Mutating a minibinder against an archaeal DUF3168 protein

The target is a DUF3168 domain-containing protein from Candidatus Bathyarchaeota archaeon: MLKEISDTIISLLRSDPMLQSRVKAWFRGYPRVFEKYPYIAVIWIGGDITYTGGIFEYRNDYEVLIVDLKPNPEEVEDSVMELSERVYDILSSRQDLNGIVDDSKLIRWDSECMKIGEGFIKGVRMVLRIRMILHKP

The starting design is a minibinder of 94 residues: MSDLEKIVEDVYEILRKVGLEVSREEIARAVEKYVGPEDLEEVAKAARFFSRYAVGATPEVSVAILRKLGAENEAFRLLQIAVEELVELGLRRQ

Predicted structure:
Amino acid sequence: MLKEISDTIISLLRSDPMLQSRVKAWFRGYPRVFEKYPYIAVIWIGGDITYTGGIFEYRNDYEVLIVDLKPNPEEVEDSVMELSERVYDILSSRQDLNGIVDDSKLIRWDSECMKIGEGFIKGVRMVLRIRMILHKP
Amino acid sequence: MSDLEKIVEDVYEILRKVGLEVSREEIARAVEKYVGPEDLEEVAKAARFFSRYAVGATPEVSVAILRKLGAENEAFRLLQIAVEELVELGLRRQ
Repeated sequence: MLKEISDTIISLLRSDPMLQSRVKAWFRGYPRVFEKYPYIAVIWIGGDITYTGGIFEYRNDYEVLIVDLKPNPEEVEDSVMELSERVYDILSSRQDLNGIVDDSKLIRWDSECMKIGEGFIKGVRMVLRIRMILHKP
Repeated sequence: MSDLEKIVEDVYEILRKVGLEVSREEIARAVEKYVGPEDLEEVAKAARFFSRYAVGATPEVSVAILRKLGAENEAFRLLQIAVEELVELGLRRQ
């Protein structure tokens, strides 16, 4: 279930022509990054289960990381914004993740940028919250 | 929260993400050993960036990434020195 959700998120993103052509590395879990930019990683970061009246609500949070490196700050900003907006559009239009979950929602994002040598590295972290309703057998 | 405290929390998170147990007190001592007061603000930015966006799948991959960043940025270099000592410490405890 957790792996299937992660695989589906990655598959939805990788099937997009723009992301497919732009993204140089894809990771399920924490990345192995050695100078391939931009990259996208999908990481399961935790979850919980609540029970109400014979119904289990299963909640899982996933991080989607987007990281790029460009020669100047305007260029890295534009690149990461474009990638992030596309990821948002794809995920927000498929809230049931092709029918494997009951709901998904981007609940937070953050960004940071650092100078590295003559260039700039910028990351965006998006948190996708997954909800699933499970019934007692 | 002080810059040192920010660094300690973000390094704690880095080590937790790669499965290593090291106390905040131990982290503070290592950071203070290598990072002078004039460097704390920039190292805090580097630690935040690394903890959120650049931690790798294992302690070894994470150190390798940090070494590459440290070759091109002094704040990452100082962070690298402290984190390598702490990773070695954490690995001995497993």

The site spans target strands and neighbouring loops. The strands present hydrophobic Leu65, Val67, Met114, Ile116 and Ile121, along with charged Asp110, Glu112 and Arg125, while one loop carries Tyr30, Pro31, Arg32 and Phe34. The binder's third helix lies against the strands, the loop after it meets target Tyr30 and Pro31, and the fourth helix reaches target Arg32 and Ile116.

All structures and outcomes here are computed, and none has been measured in an experiment. Mutations always refer to the binder, and each step is made on, and compared with, the best design so far.

Q: What verdict would you give R48K/F49R, both in the third helix, for binding the target?

A: Very unfavourable; predicted binding drops sharply. Binder Arg48 originally rests against target Glu112, and binder Phe49 against target Glu112, Met114, Ile121 and Lys122. The mutant cannot be placed reliably on the target. Putting a charge into a largely hydrophobic patch is a plausible cause, though the two mutations are not separated. The starting design stays.

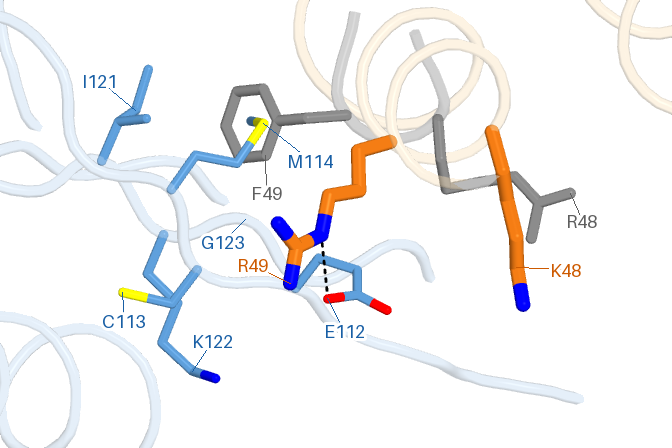
R48K/F49R beside target Glu112, Met114 and Ile121, with old side chains gray, new ones orange and target residues blue. Each close-up shows one of several predicted models, with close polar atoms joined by dashes; the discussion ignores those that don't recur across predictions.

Q: Does R48L/R52F, in the same helix, make the binder bind better?

A: No, it is predicted to bind far worse and is dropped. Binder Leu48 still touches target Glu112, but binder Phe52 trades the arginine's salt bridges with target Asp110 and Glu112 for contact with target Leu65, Gly123 and Arg125. The binder shifts, and its Tyr53 backbone loses a hydrogen bond to target Tyr39. These acidic target residues probably need a positive partner.

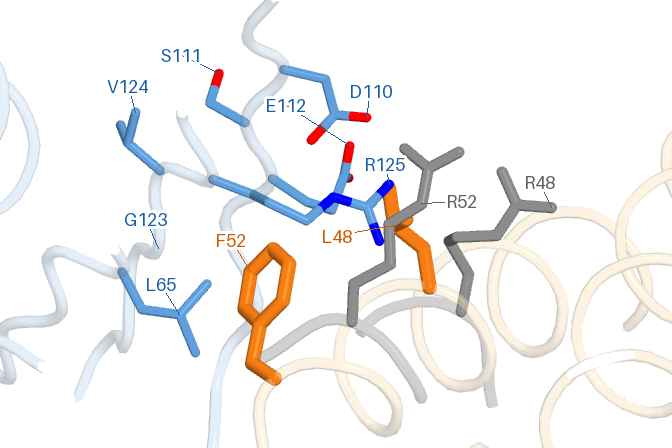
R48L/R52F with target Leu65, Asp110, Glu112 and Arg125.

Q: Would Y53P, late in the third helix, likely compromise the binder's hold?

A: Yes, the predicted hold is much weaker, so the tyrosine stays. Binder Tyr53 lies across target Ser111, Glu112, Gly123, Val124 and Arg125 and hydrogen bonds to the strand backbone. With proline, no dependable bound arrangement emerges. Proline probably cannot cover this surface as an aromatic ring does, and it may distort the helix.

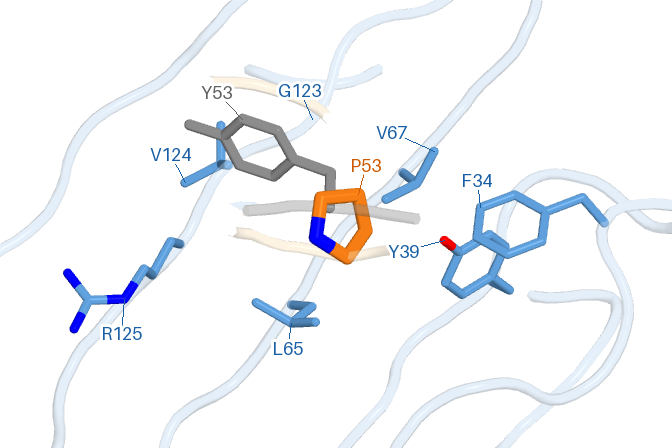
Y53P with target Tyr39, Gly123, Val124 and Arg125.

Q: How would you judge V61I, in the fourth helix?

A: Favourable; predicted binding goes up. Both side chains lean on target Arg32, and isoleucine adds just one carbon. Elsewhere, binder Arg52 gains contact with target Arg125, and binder Tyr53 gains a hydrogen bond to target Asp110. The local contacts do not explain the improvement. V61I is carried forward.

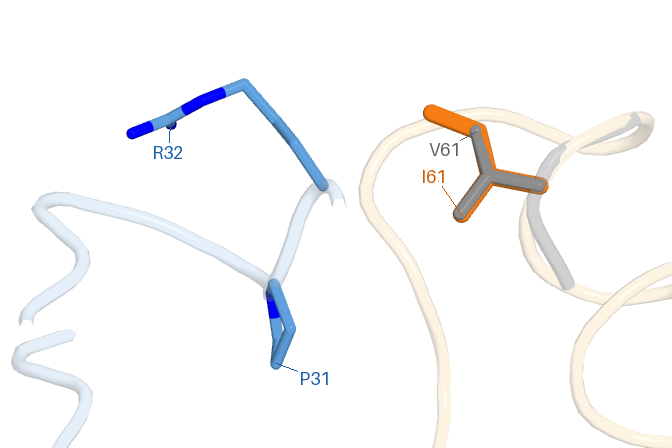
V61I beside target Pro31 and Arg32.

Q: Does F49L/I65Q, in the third and fourth helices, improve binding?

A: Yes, modelled binding goes up, and both mutations are kept. Binder Leu49 retains target Glu112, Met114 and Ile121 while exchanging Lys122 for Cys113, so an aliphatic side chain seems sufficient here. Binder Gln65 touches target Phe34, as the isoleucine does, and its amide adds a hydrogen bond to target Tyr37. Binder Ala46 also comes against target Met114. Neither mutation can be credited alone.

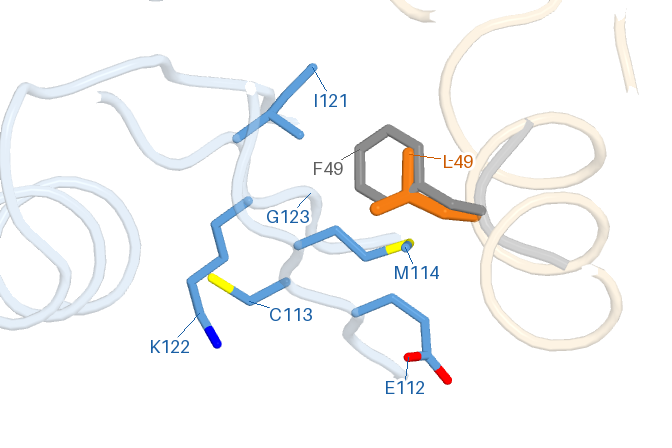
F49L with target Glu112, Cys113, Met114 and Ile121.

Q: Would A54I, at the end of the third helix, likely weaken the hold?

A: Yes, it is expected to weaken it, and alanine stays. Binder Ala54 only grazes target Phe34 and Tyr39, whereas isoleucine reaches target Val67 and Ile121. That looks like a good hydrophobic match, but binder Arg48 loses contact with target Glu112. The branched side chain may disturb how the helix sits.

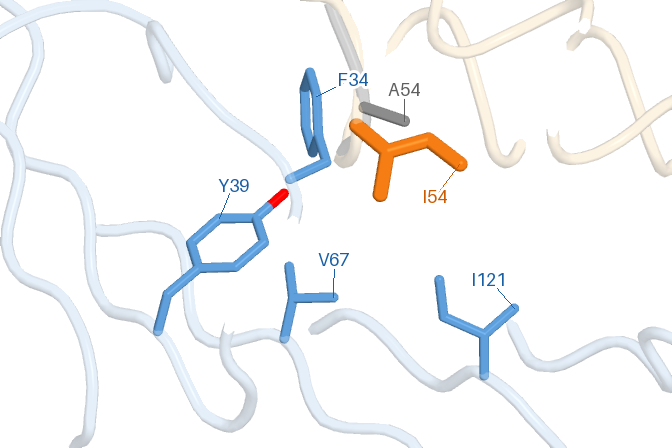
A54I among target Phe34, Tyr39, Val67 and Ile121.

Q: What is your verdict on V55S/A57Y, in the loop after the third helix?

A: Strongly unfavourable; computed binding falls a long way, and the pair is discarded. Binder Val55 has only light contact with the target loop, while binder Ala57 sits against target Tyr30 and Arg32 and shares a backbone hydrogen bond with target Pro31. The mutant has no trustworthy placement. Tyrosine may crowd this close approach, or serine may change the loop's shape.

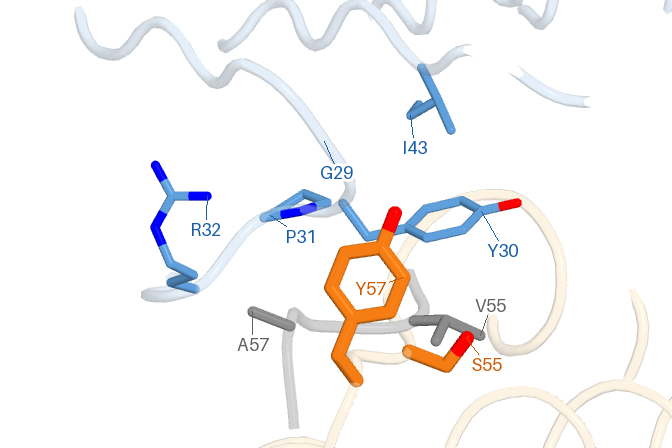
V55S/A57Y near target Tyr30, Pro31 and Arg32.

Q: Does G56M/E72Y, in that loop and the fourth helix, give better binding?

A: No, predicted binding is far worse, and neither is kept. Binder Gly56 skims target Tyr30, Pro31 and Phe34. Binder Glu72 lies against target Ile116 and Gly117, with a backbone hydrogen bond to the latter. After mutation, the binder's position is too uncertain to assign contacts. The loop may need glycine's flexibility, although the tyrosine could equally be responsible.

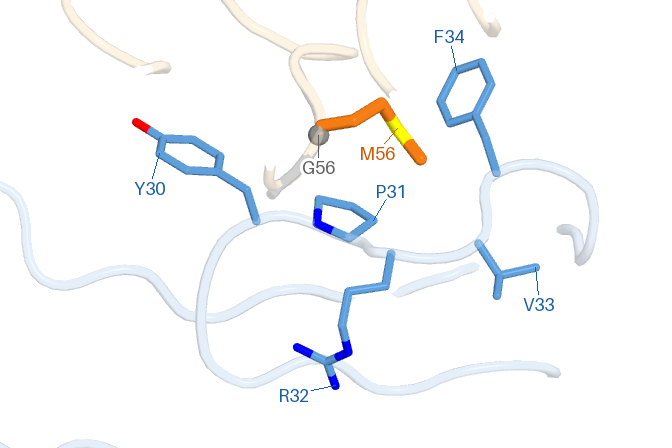
G56M beside target Tyr30, Pro31, Arg32 and Phe34.

Q: Is A46L, in the third helix, likely to compromise the hold?

A: Yes, severely, according to the prediction, so it is set aside. Leucine touches target Met114 just as alanine does, but binder Leu49 loses target Glu112 and Cys113, and binder Tyr53 loses its hydrogen bond to target Asp110. A salt bridge gained between binder Arg52 and target Glu112 does not compensate. The extra bulk probably pushes on a closely fitted helix.

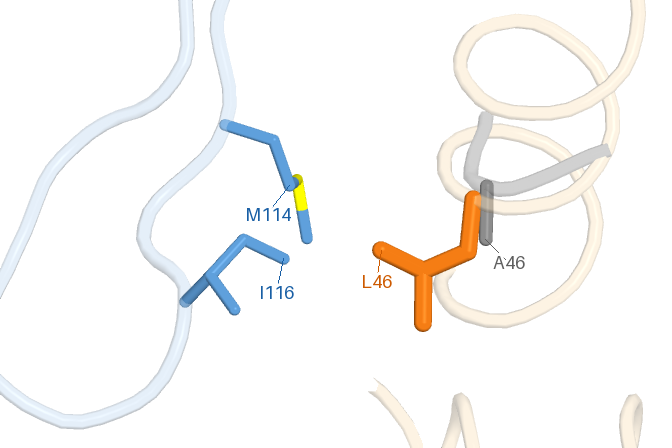
A46L with target Met114 and Ile116.

Q: How would you rate V55M/N73W, in the loops on either side of the fourth helix?

A: Very unfavourable; modelled binding declines steeply, and both are dropped. Binder Met55 makes firmer contact with target Tyr30 than valine does. Binder Trp73 reaches target Met114 but gives up the asparagine's hydrogen bond to the backbone of target Lys115 and its contact with target Ile116. Binder Gln65 also loses its bond to target Tyr37. The added hydrophobic surface seems a poor exchange for those polar contacts.

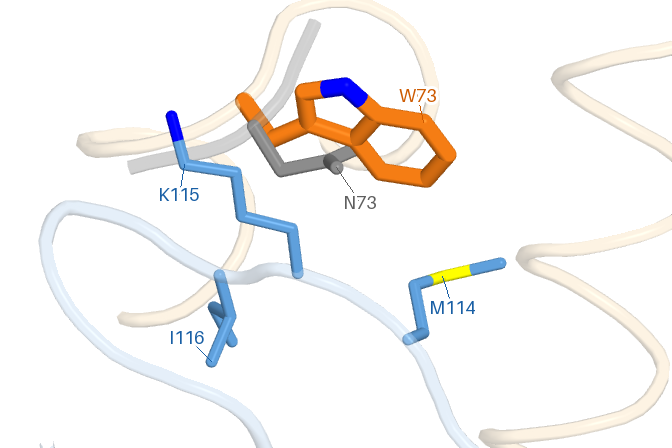
N73W with target Met114, Lys115 and Ile116.

Q: Does A57W/E72D make the binder bind the target better?

A: No, it is predicted to bind worse and is not retained. Binder Trp57 keeps the backbone bond to target Pro31 and the contact with Arg32, but loses target Tyr30. The shorter binder Asp72 preserves the glutamate's contacts with target Ile116 and Gly117. So little changes that the contacts do not clearly explain the decline.

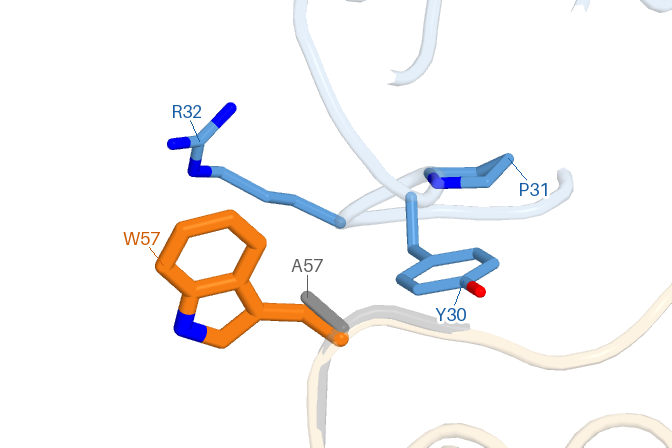
A57W beside target Tyr30, Pro31 and Arg32.

Q: Would A46I likely loosen the binder's grip?

A: Yes, the computed grip is far weaker, and alanine remains. Isoleucine still meets target Met114, but binder Lys45 loses that residue, and binder Asn73 loses target Ile116. Leucine and isoleucine both fare badly as single mutations here, which suggests that there is room only for a small side chain.

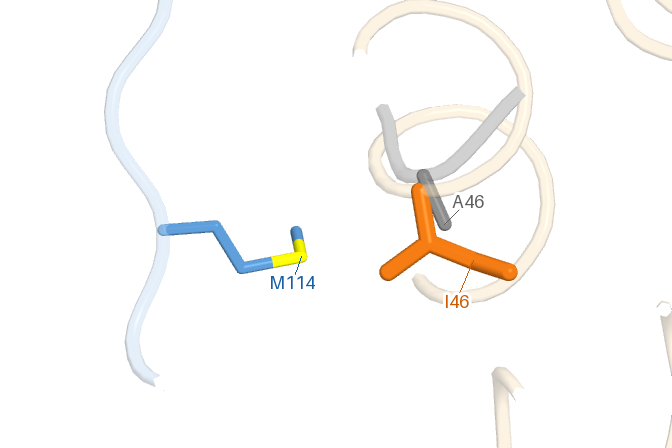
A46I against target Met114.

Q: What verdict would you give I61V, which restores the starting residue?

A: Neutral; predicted binding is about flat. Either side chain now touches target Arg32 and Phe34. The earlier advantage of isoleucine is not evident with F49L/I65Q present, so its value appears to depend on the surrounding sequence. The best design so far keeps Ile61.

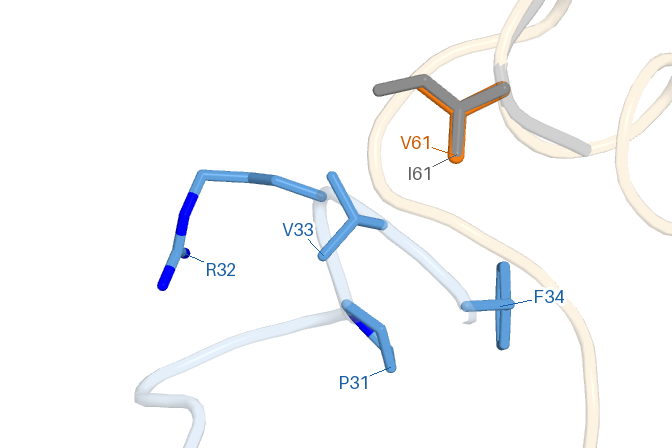
I61V with target Arg32 and Phe34.

Q: Does Y53F/I81P, in the third and fifth helices, improve binding?

A: Yes, predicted binding rises, and both are carried forward. Lacking the hydroxyl, binder Phe53 loses hydrogen bonds to target Asp110 and Ser111 but gains hydrophobic contact with target Leu65 and Val67. Its backbone still bonds to target Tyr39, and binder Arg52 forms a salt bridge with target Glu112. Binder position 81 has no lasting target contact before or after. The ring's new packing is a plausible explanation, but an indirect effect of proline cannot be excluded.

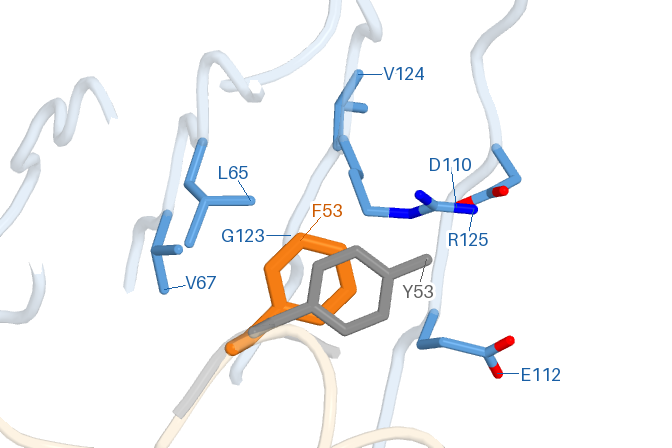
Y53F among target Leu65, Val67, Asp110, Glu112 and Arg125.

Q: Would R48G/A57I likely compromise the hold on the target?

A: Yes, the modelled hold weakens, and the pair is dropped. Binder Gly48 loses the arginine's contact with target Glu112, and glycine also tends to destabilise helices. Binder Ile57 keeps the alanine's contacts with target Pro31 and Arg32 and adds Tyr30. Either mutation could carry the cost.

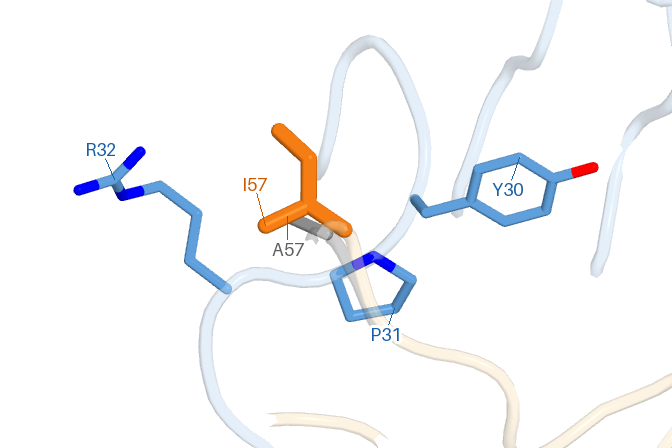
A57I beside target Tyr30, Pro31 and Arg32.

Q: How would you judge L49F/F53H, both in the third helix?

A: Neutral; computed binding stays about the same, and the best design so far is unchanged. Binder Phe49 adds target Lys122 to the leucine's contacts. Binder His53 gives up target Leu65 and Val67 but hydrogen bonds to target Glu112. Binder Lys45 and Ala46 lose target Met114. The gains and losses may roughly cancel.

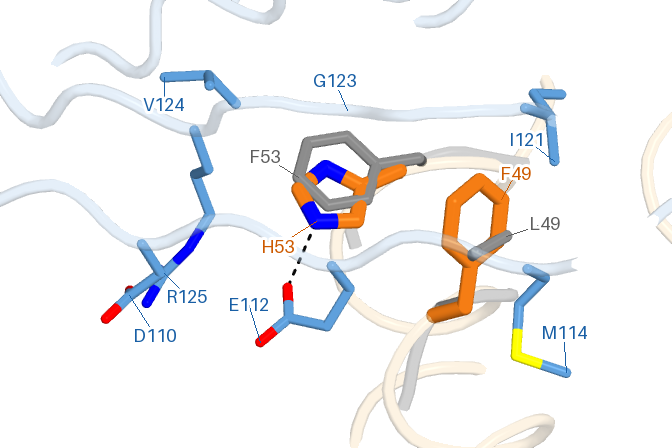
L49F/F53H with target Glu112, Met114, Ile121 and Arg125.

The best design overall carries F49L/Y53F/V61I/I65Q/I81P. It is predicted to bind far better than the start, and its interface is modelled with confidence.

Its sequence is: MSDLEKIVEDVYEILRKVGLEVSREEIARAVEKYVGPEDLEEVAKAARLFSRFAVGATPEISVAQLRKLGAENEAFRLLQPAVEELVELGLRRQ

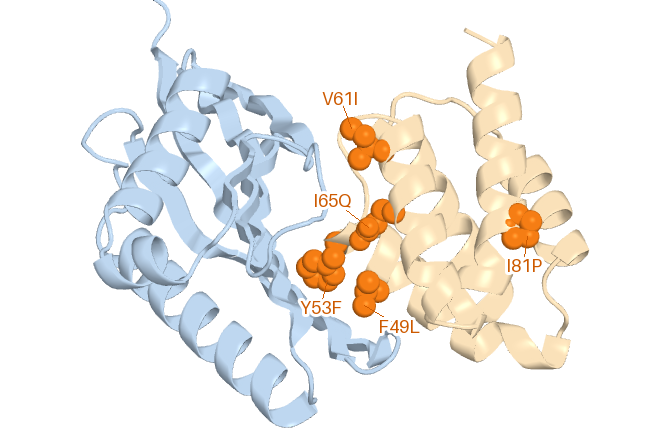
The final complex, with the target pale blue, the binder pale orange and side chains that differ from the start as orange spheres.

Along the target strands, the predictions favour a hydrophobic residue such as leucine at binder position 49, against target Met114 and Ile121, and an aromatic ring at binder position 53, over target Gly123 to Arg125. They also favour keeping binder Arg48 and Arg52 near the target's acidic residues, though that evidence comes from paired mutations.

Around this centre, binder position 61 accepts isoleucine or valine, binder Gln65 rests on target Phe34, and binder Leu69 and Phe76, which are not varied, cover target Ile116. The favoured designs preserve hydrogen bonds from binder Ala57, Glu72 and Asn73 to the backbone of target Pro31, Gly117 and Lys115, respectively.

The clearest things to avoid in the binder are added bulk at positions 46 and 54 and proline at 53. Arginine at 49 and larger residues in the loop at 55 to 57 also fare poorly, although only tested alongside other mutations. Overall, the predictions favour a close fit, with small side chains wherever the binder already lies near the target.